# Side-chain swaps in a minibinder against a SnoaL-like protein

A tryptophan on a helix, lying beside an exposed strand edge, marked the binding site on this bacterial SnoaL-like domain-containing protein. Every structure and outcome below was computed with a predictive model, and none was measured.

Target: MDINKYWHAIVKQDAALIKPFFVPAARIRWHNTGEQFTVDEFIKINCEYPDKWAGSIERIETLGSLIITAVHVFATNKPLSFHVTSFIQLQNDKIISVDEYWGEDGEIPQWRRDKKIGSMIKPEIK

Starting minibinder, 87 residues: SDNQPVDVVIDGKGMFFSDIDALVDYLVWDFRENDLVELLRTPEGEARVKRILKRIIRRKLAAAGYDQPAVLPRDELLAEFEAANAQ

The predicted pose of the binder on its target:
């Protein structure tokens, strides 16, 4: 299974490109909201999400039939972005389950800004 | 075609976009604060920036041949934009 093509299909929001990656009985779970989807439900919610999107795969780990990805997913026309960690379980080169942990990117809370503890992962871009 | 996913490397970061218009929108957003501030203040300026950037990006995507990510250094894009905008 081509994990780069999978994420391209997700970001393109193209049902015909997404569906072949899955076995029909697969389940997709969003642990940040406690939601579980069938394949058709997942495709519907992914493809109906508003705006146009881009992605950057920051990390890929493979443990046998398990692929773990960390992806920066961001809107192209507003300051809305996410970092998602996905556990993608394969059987016979098809996805049988996905467990995802979505976090919306945000500003440092003021109380931590005030403490001046830690540093930026990347220097502030101006 | 303009509705195919686009793979690029911008200043060393590999990114993929749903289509060329998504990439153009991202670049306009990225250039708004520091690079093309005055031109992007008006809808007319923004439309001009998008048109010129899209033309430049189409050429770079075609030159890359679509079998590998197109490399788009930010400074080179701005220089090409400025040259095109001045004619």

The binder's second strand paired with the target's strand edge, setting binder F16 against the tryptophan, target W7. Its first helix lay along target F74 to P79. Each mutant was made from the incumbent, the best design at the time. Residues belong to the binder unless labelled as the target's.

## 1. W29R and D35G

Introduced into the starting design, W29R and D35G boosted predicted binding. On the first helix, R29 kept the tryptophan's packing against target K78 and P79 and added target N77, perhaps because a flexible, polar chain suited that loop. Position 35 made no lasting contact, but neither swap was tested alone. Both passed into the new incumbent.

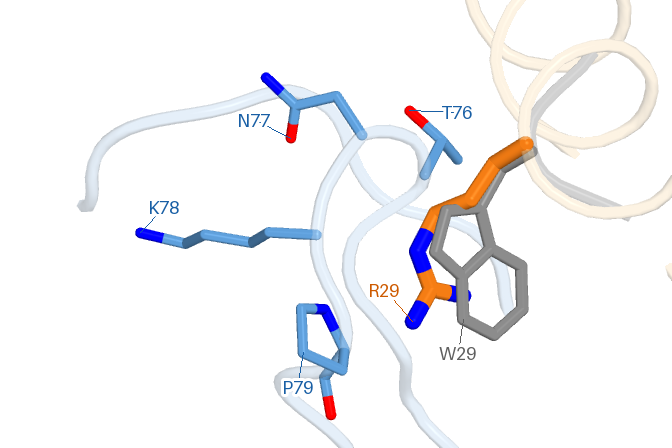
W29R, with the old side chain gray, the new one orange, and target T76, N77, K78 and P79 blue. Dashes in these pictures mark polar contacts in a single prediction; some don't hold up in repeat predictions, and the text doesn't count them.

## 2. N3D and R29F

Predicted binding after N3D and R29F was about unchanged. F29 touched the same target residues as arginine, suggesting that the charge was dispensable. Near the N-terminus, D3 kept only the backbone hydrogen bond to target K12. The incumbent stayed.

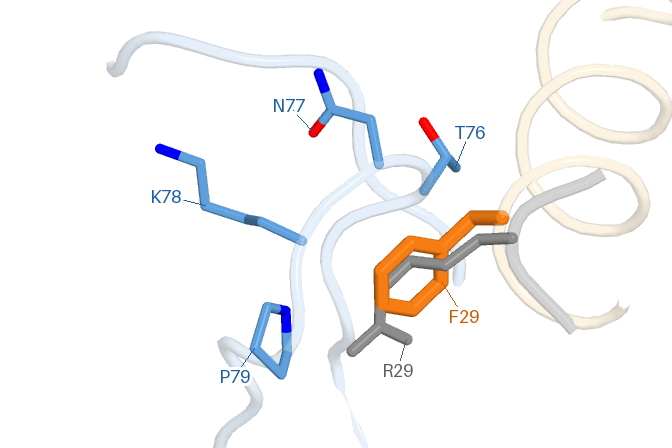
R29F beside target T76 to P79.

## 3. G12F and D19E

Set against the incumbent, the G12F and D19E mutant was a far weaker predicted binder, with no reliable placement on the target. Loop residue D19 had formed salt bridges with target K12 and K52. G12 had no steady contact, but glycine may have allowed a turn between the binder's strands that phenylalanine resisted.

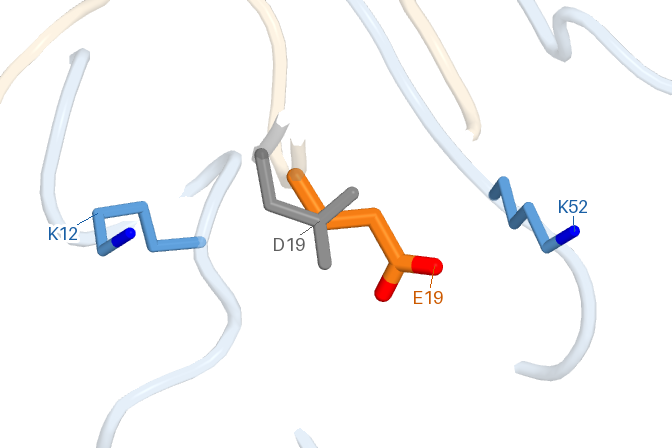
D19E with target K12 and K52.

## 4. V9F and K13G

For V9F with K13G, the computed verdict was worse. Removing the lysine side chain from the second strand erased its hydrogen bond to target H72, a plausible cost. On the first strand, F9 engaged the target no more than valine had.

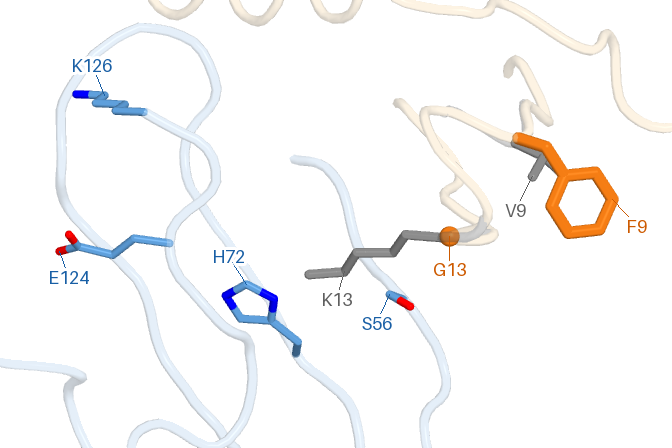
K13G and V9F with target S56, H72, E124 and K126.

## 5. F17R and D25P

Between the incumbent and the F17R and D25P mutant, the better predicted binder was by far the incumbent. The mutant found no dependable binding position. F17 had nestled against target A54, F74 and T76, and D25 against target T76. Arginine probably suited that largely nonpolar patch poorly, and proline may have disrupted the helix.

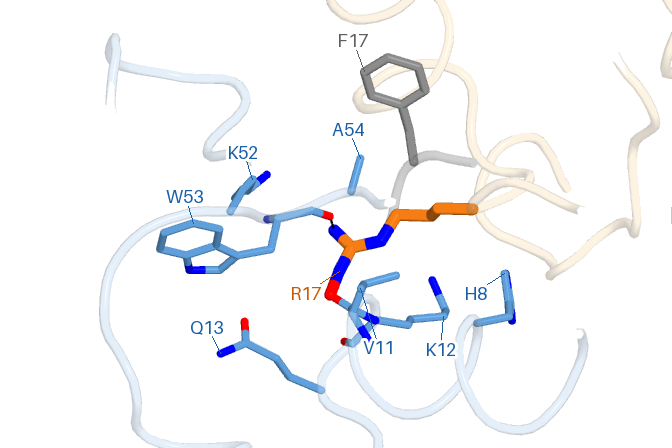
F17R with target residues including K52, W53 and A54.

## 6. G12L and K13L

G12L with K13L merited a look because it sharply impaired predicted binding. The complex was too uncertain for its contacts to be read. Leucine could offer neither the backbone freedom of G12 nor the side-chain hydrogen bond from K13 to target H72, and either loss may have mattered.

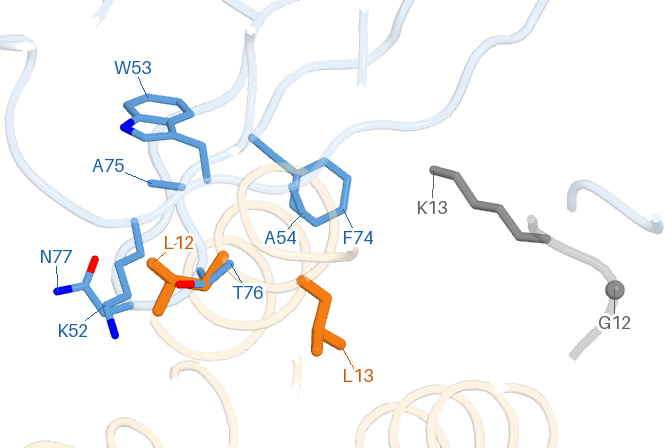
K13L and G12L, laid onto the earlier design's pose, with target K52 to A54 and F74 to N77.

## 7. K13Y and D21L

Swapped into the incumbent, K13Y and D21L impaired modelled binding. Y13 hydrogen-bonded to target E58 instead of target H72, possibly a poor exchange. Helix position 21 only grazed target K52 before and after, although leucine removed a negative charge near that lysine.

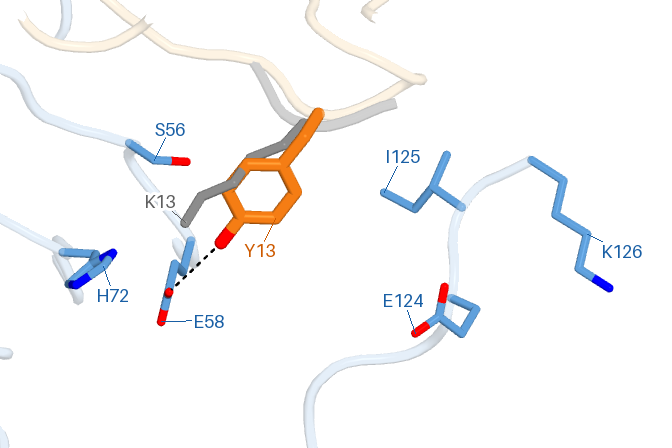
K13Y near target S56, E58 and H72.

## 8. S18W and R29Y

Predicted binding after S18W and R29Y was reduced. Y29 kept arginine's packing partners. In the loop after the second strand, W18 reached target K52 but gave up serine's contact with target V11 and its backbone hydrogen bonds to target K12 and W53. The large ring probably hindered close approach.

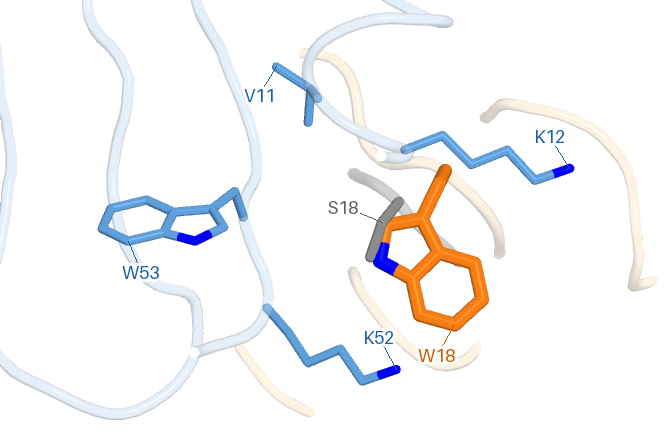
S18W among target V11, K12, K52 and W53.

## 9. G12I and R29K

The G12I and R29K mutant was predicted to bind far more weakly than the incumbent. K29 lost arginine's hold on target N77, K78 and P79. I12 touched target K126, but neighbouring K13 lost its bond to target H72, which again suggested that replacing the glycine distorted the turn.

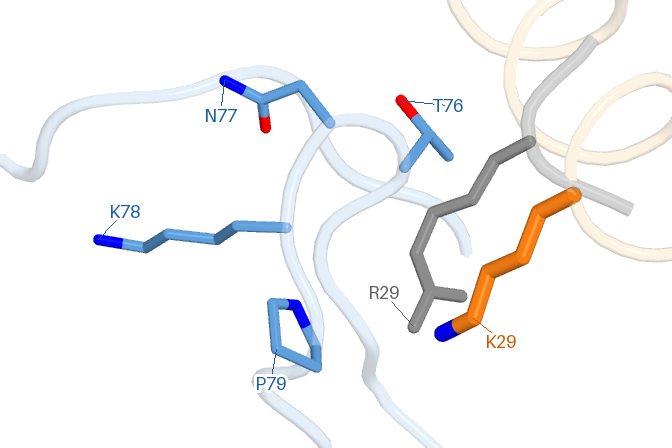
R29K beside target T76 to P79.

## 10. D19V and A22D

For D19V with A22D, the computed verdict was roughly a tie, and the incumbent stayed. V19 lost the salt bridges to target K12 and K52, while helix residue D22 touched target T76 but no longer target K52. New interactions may have compensated: K13 formed a salt bridge with target E58, and R29 hydrogen-bonded to the backbone of target A75.

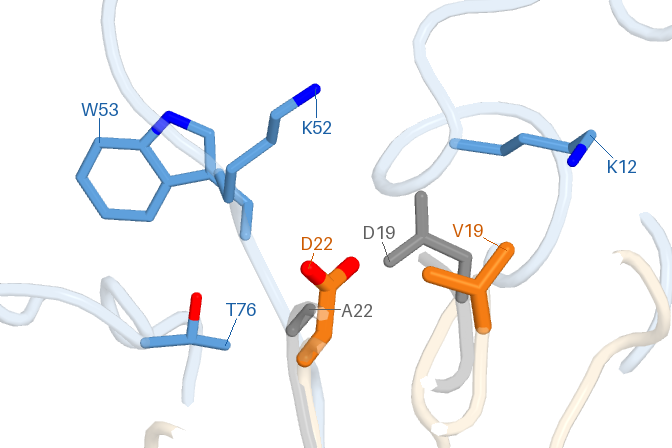
A22D and D19V with target K12, K52, W53 and T76.

## 11. N3Y and Y26L

Of the incumbent and the N3Y and Y26L mutant, the prediction strongly favored the incumbent. Y3 exchanged hydrogen bonding to target K12 for packing against target K5, H8 and L17. On the helix, L26 still touched target F74 but lost the backbone bond to target T76. K13 also released target H72, suggesting a wider shift.

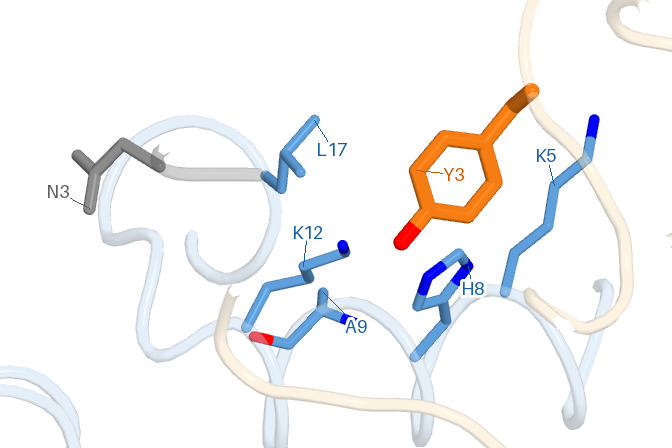
N3Y, with the old binder laid onto the new pose, near target K5, H8, K12 and L17.

## 12. G14Y and F16H

G14Y with F16H was instructive because it greatly weakened predicted binding, leaving no trustworthy arrangement of the complex. G14 and F16 had made backbone hydrogen bonds to target S56 and G55, respectively, and the F16 ring had rested among target W7, H8, V11 and I57. Histidine was probably too polar for that hollow, and tyrosine may have crowded the paired strands.

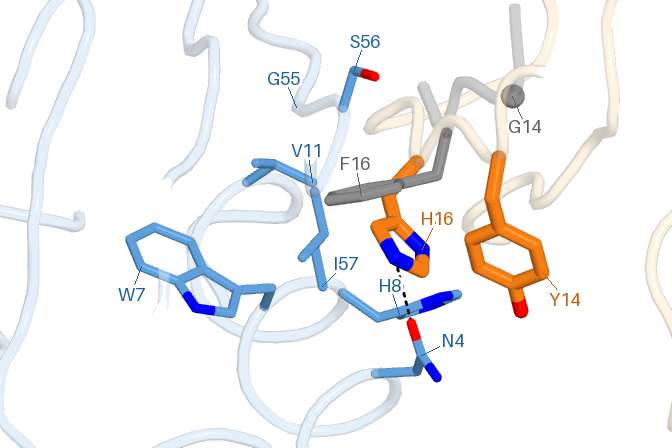
F16H and G14Y with target W7, H8, V11 and G55 to I57.

## 13. F16M and S18Y

Placed in the incumbent, F16M and S18Y lowered predicted binding. M16 kept most of phenylalanine's contacts but lost target S56. Y18 retained serine's backbone bonds while trading target V11 for target K52. A flexible methionine may have filled the hollow less snugly than a flat ring.

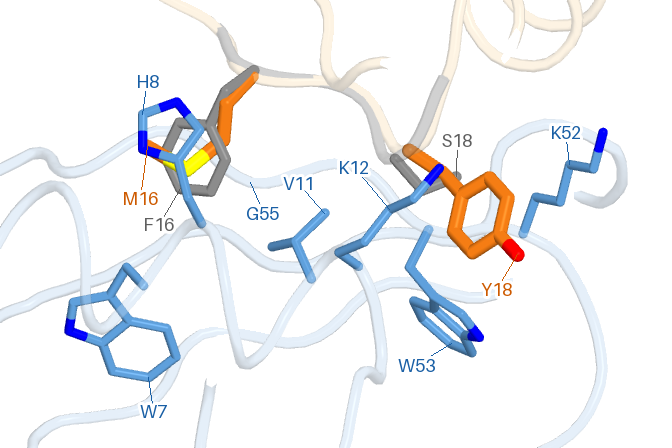
F16M and S18Y near target W7, V11, K52 and G55.

## 14. G14M and D19S

Modelled binding after G14M and D19S was reduced. M14 kept the backbone bond to target S56 and added nothing, while adjacent M15 slipped off target F74. S19 lost the salt bridges to target K12 and K52, perhaps a greater cost here than in mutant 10, where another salt bridge had appeared.

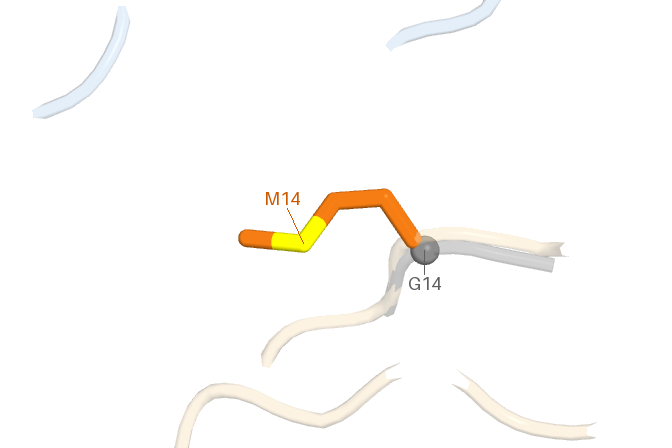
G14M, with no target residue near enough to draw.

## 15. A22S and Y26L

Compared with the incumbent, the A22S and Y26L mutant was a weaker predicted binder. Both helix positions kept their contacts and L26 added target I125, so local packing did not explain the result. Farther away, P5 left target K12, and S18 lost its backbone bond to target W53.

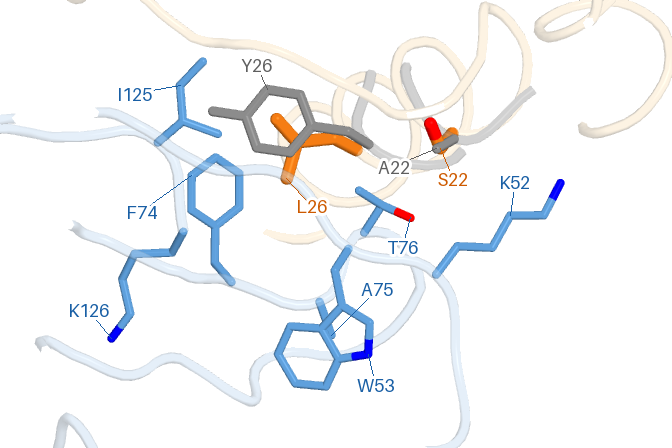
Y26L and A22S near target K52, F74, T76 and I125.

## 16. D19E and D21H

For D19E with D21H, the computed comparison came out worse. E19 kept the salt bridge to target K12 but lost target K52, with which positions 21 and 22 also lost touch. Since glutamate preserved the charge, its extra length may have misplaced the acid, although H21 could also have contributed.

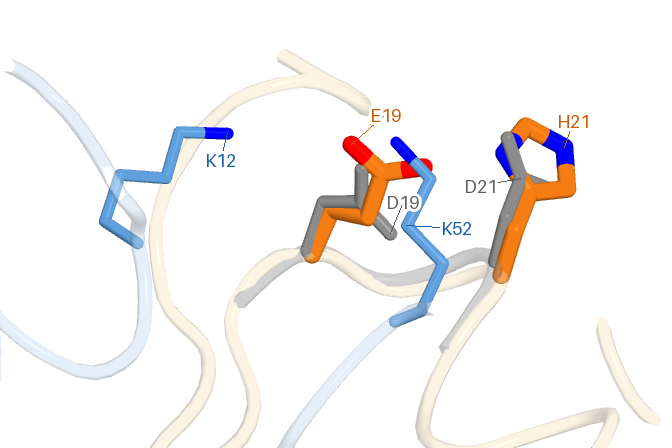
D19E and D21H with target K12 and K52.

## 17. D19W and D25T

Between the incumbent and the D19W and D25T mutant, the incumbent was much the better predicted binder. The mutant could not be placed with confidence. Tryptophan put a bulky ring where a small acid had met target K12 and K52, and threonine, a poor helix former, may have unsettled the contact with target T76.

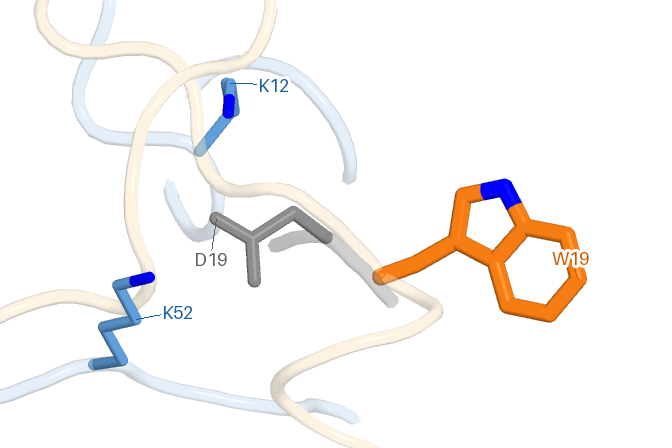
D19W with target K12 and K52.

## 18. P5V and Q68K

P5V with Q68K deserved attention because it improved predicted binding. In the N-terminal loop, V5 kept proline's contact with target K12 and added target H8, while loop position 68 had no steady contact in either form. Better packing by valine was a plausible, unproven cause. Hydrogen bonds from D7 to target H8 and from Y26 to target T76 disappeared despite the gain. Both swaps were carried forward.

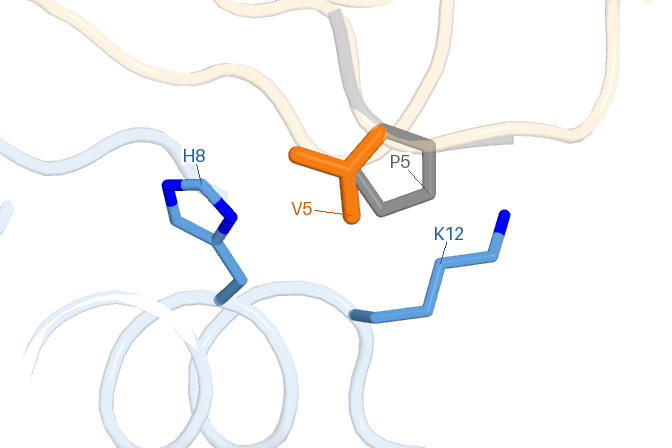
P5V beside target H8 and K12.

## 19. V5A and K13R

Swapped into the new incumbent, V5A and K13R impaired predicted binding. A5 merely brushed target H8 and K12, consistent with valine's bulk being useful. R13 kept the bond to target H72 and added a hydrogen bond to target S56 and a salt bridge to target E58. However, it approached the like charge of target K122, and M15 lost target F74.

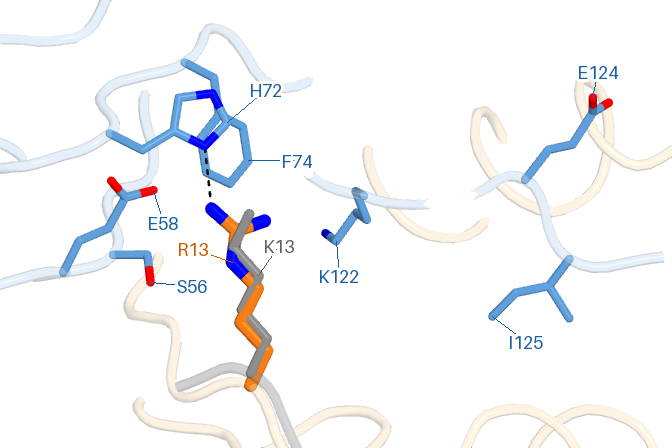
K13R near target S56, E58, H72 and K122.

## The final design and what the target wanted

Mutant 18, carrying P5V, W29R, D35G and Q68K, was the best overall. Its interface was modelled confidently, and its predicted binding was far better than that of the starting design.

Final sequence: SDNQVVDVVIDGKGMFFSDIDALVDYLVRDFRENGLVELLRTPEGEARVKRILKRIIRRKLAAAGYDKPAVLPRDELLAEFEAANAQ

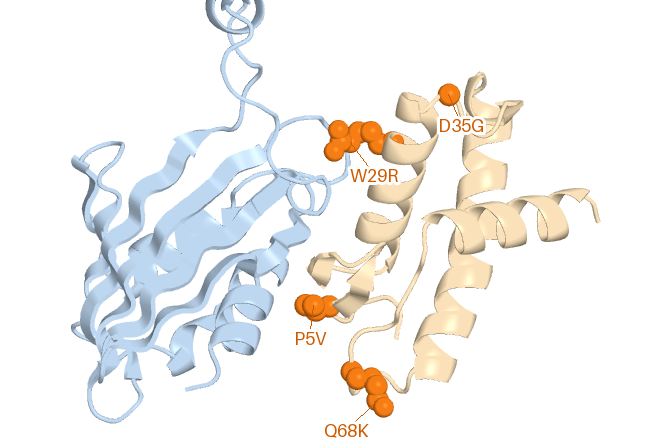
The final complex, with the target pale blue, the binder pale orange, and side chains that differ from the start as orange spheres.

Because swaps came in pairs, preferences at single positions remained inferences. The predictions favored a binder whose backbone bonded to target W53, G55 and S56, with aromatic F16 against target W7 and V11, and M15, F17 and Y26 around target F74. At the margins, they favored a compact nonpolar V5 against target H8 and K12, K13 bonded to target H72, and a small S18. A short acid at position 19 suited target K52, although valine was tolerated alongside A22D. Position 29 appeared to need a side chain able to lie against the loop around target K78, as arginine and phenylalanine did.

The predictions disfavored every mutant that replaced G12, K13, G14, F16, F17 or Y26, put a large ring at position 18 or 19, or placed a poor helix former at position 25. Overall, they favored keeping the central aromatic residues and the glycines near them while refining the packing at the rim.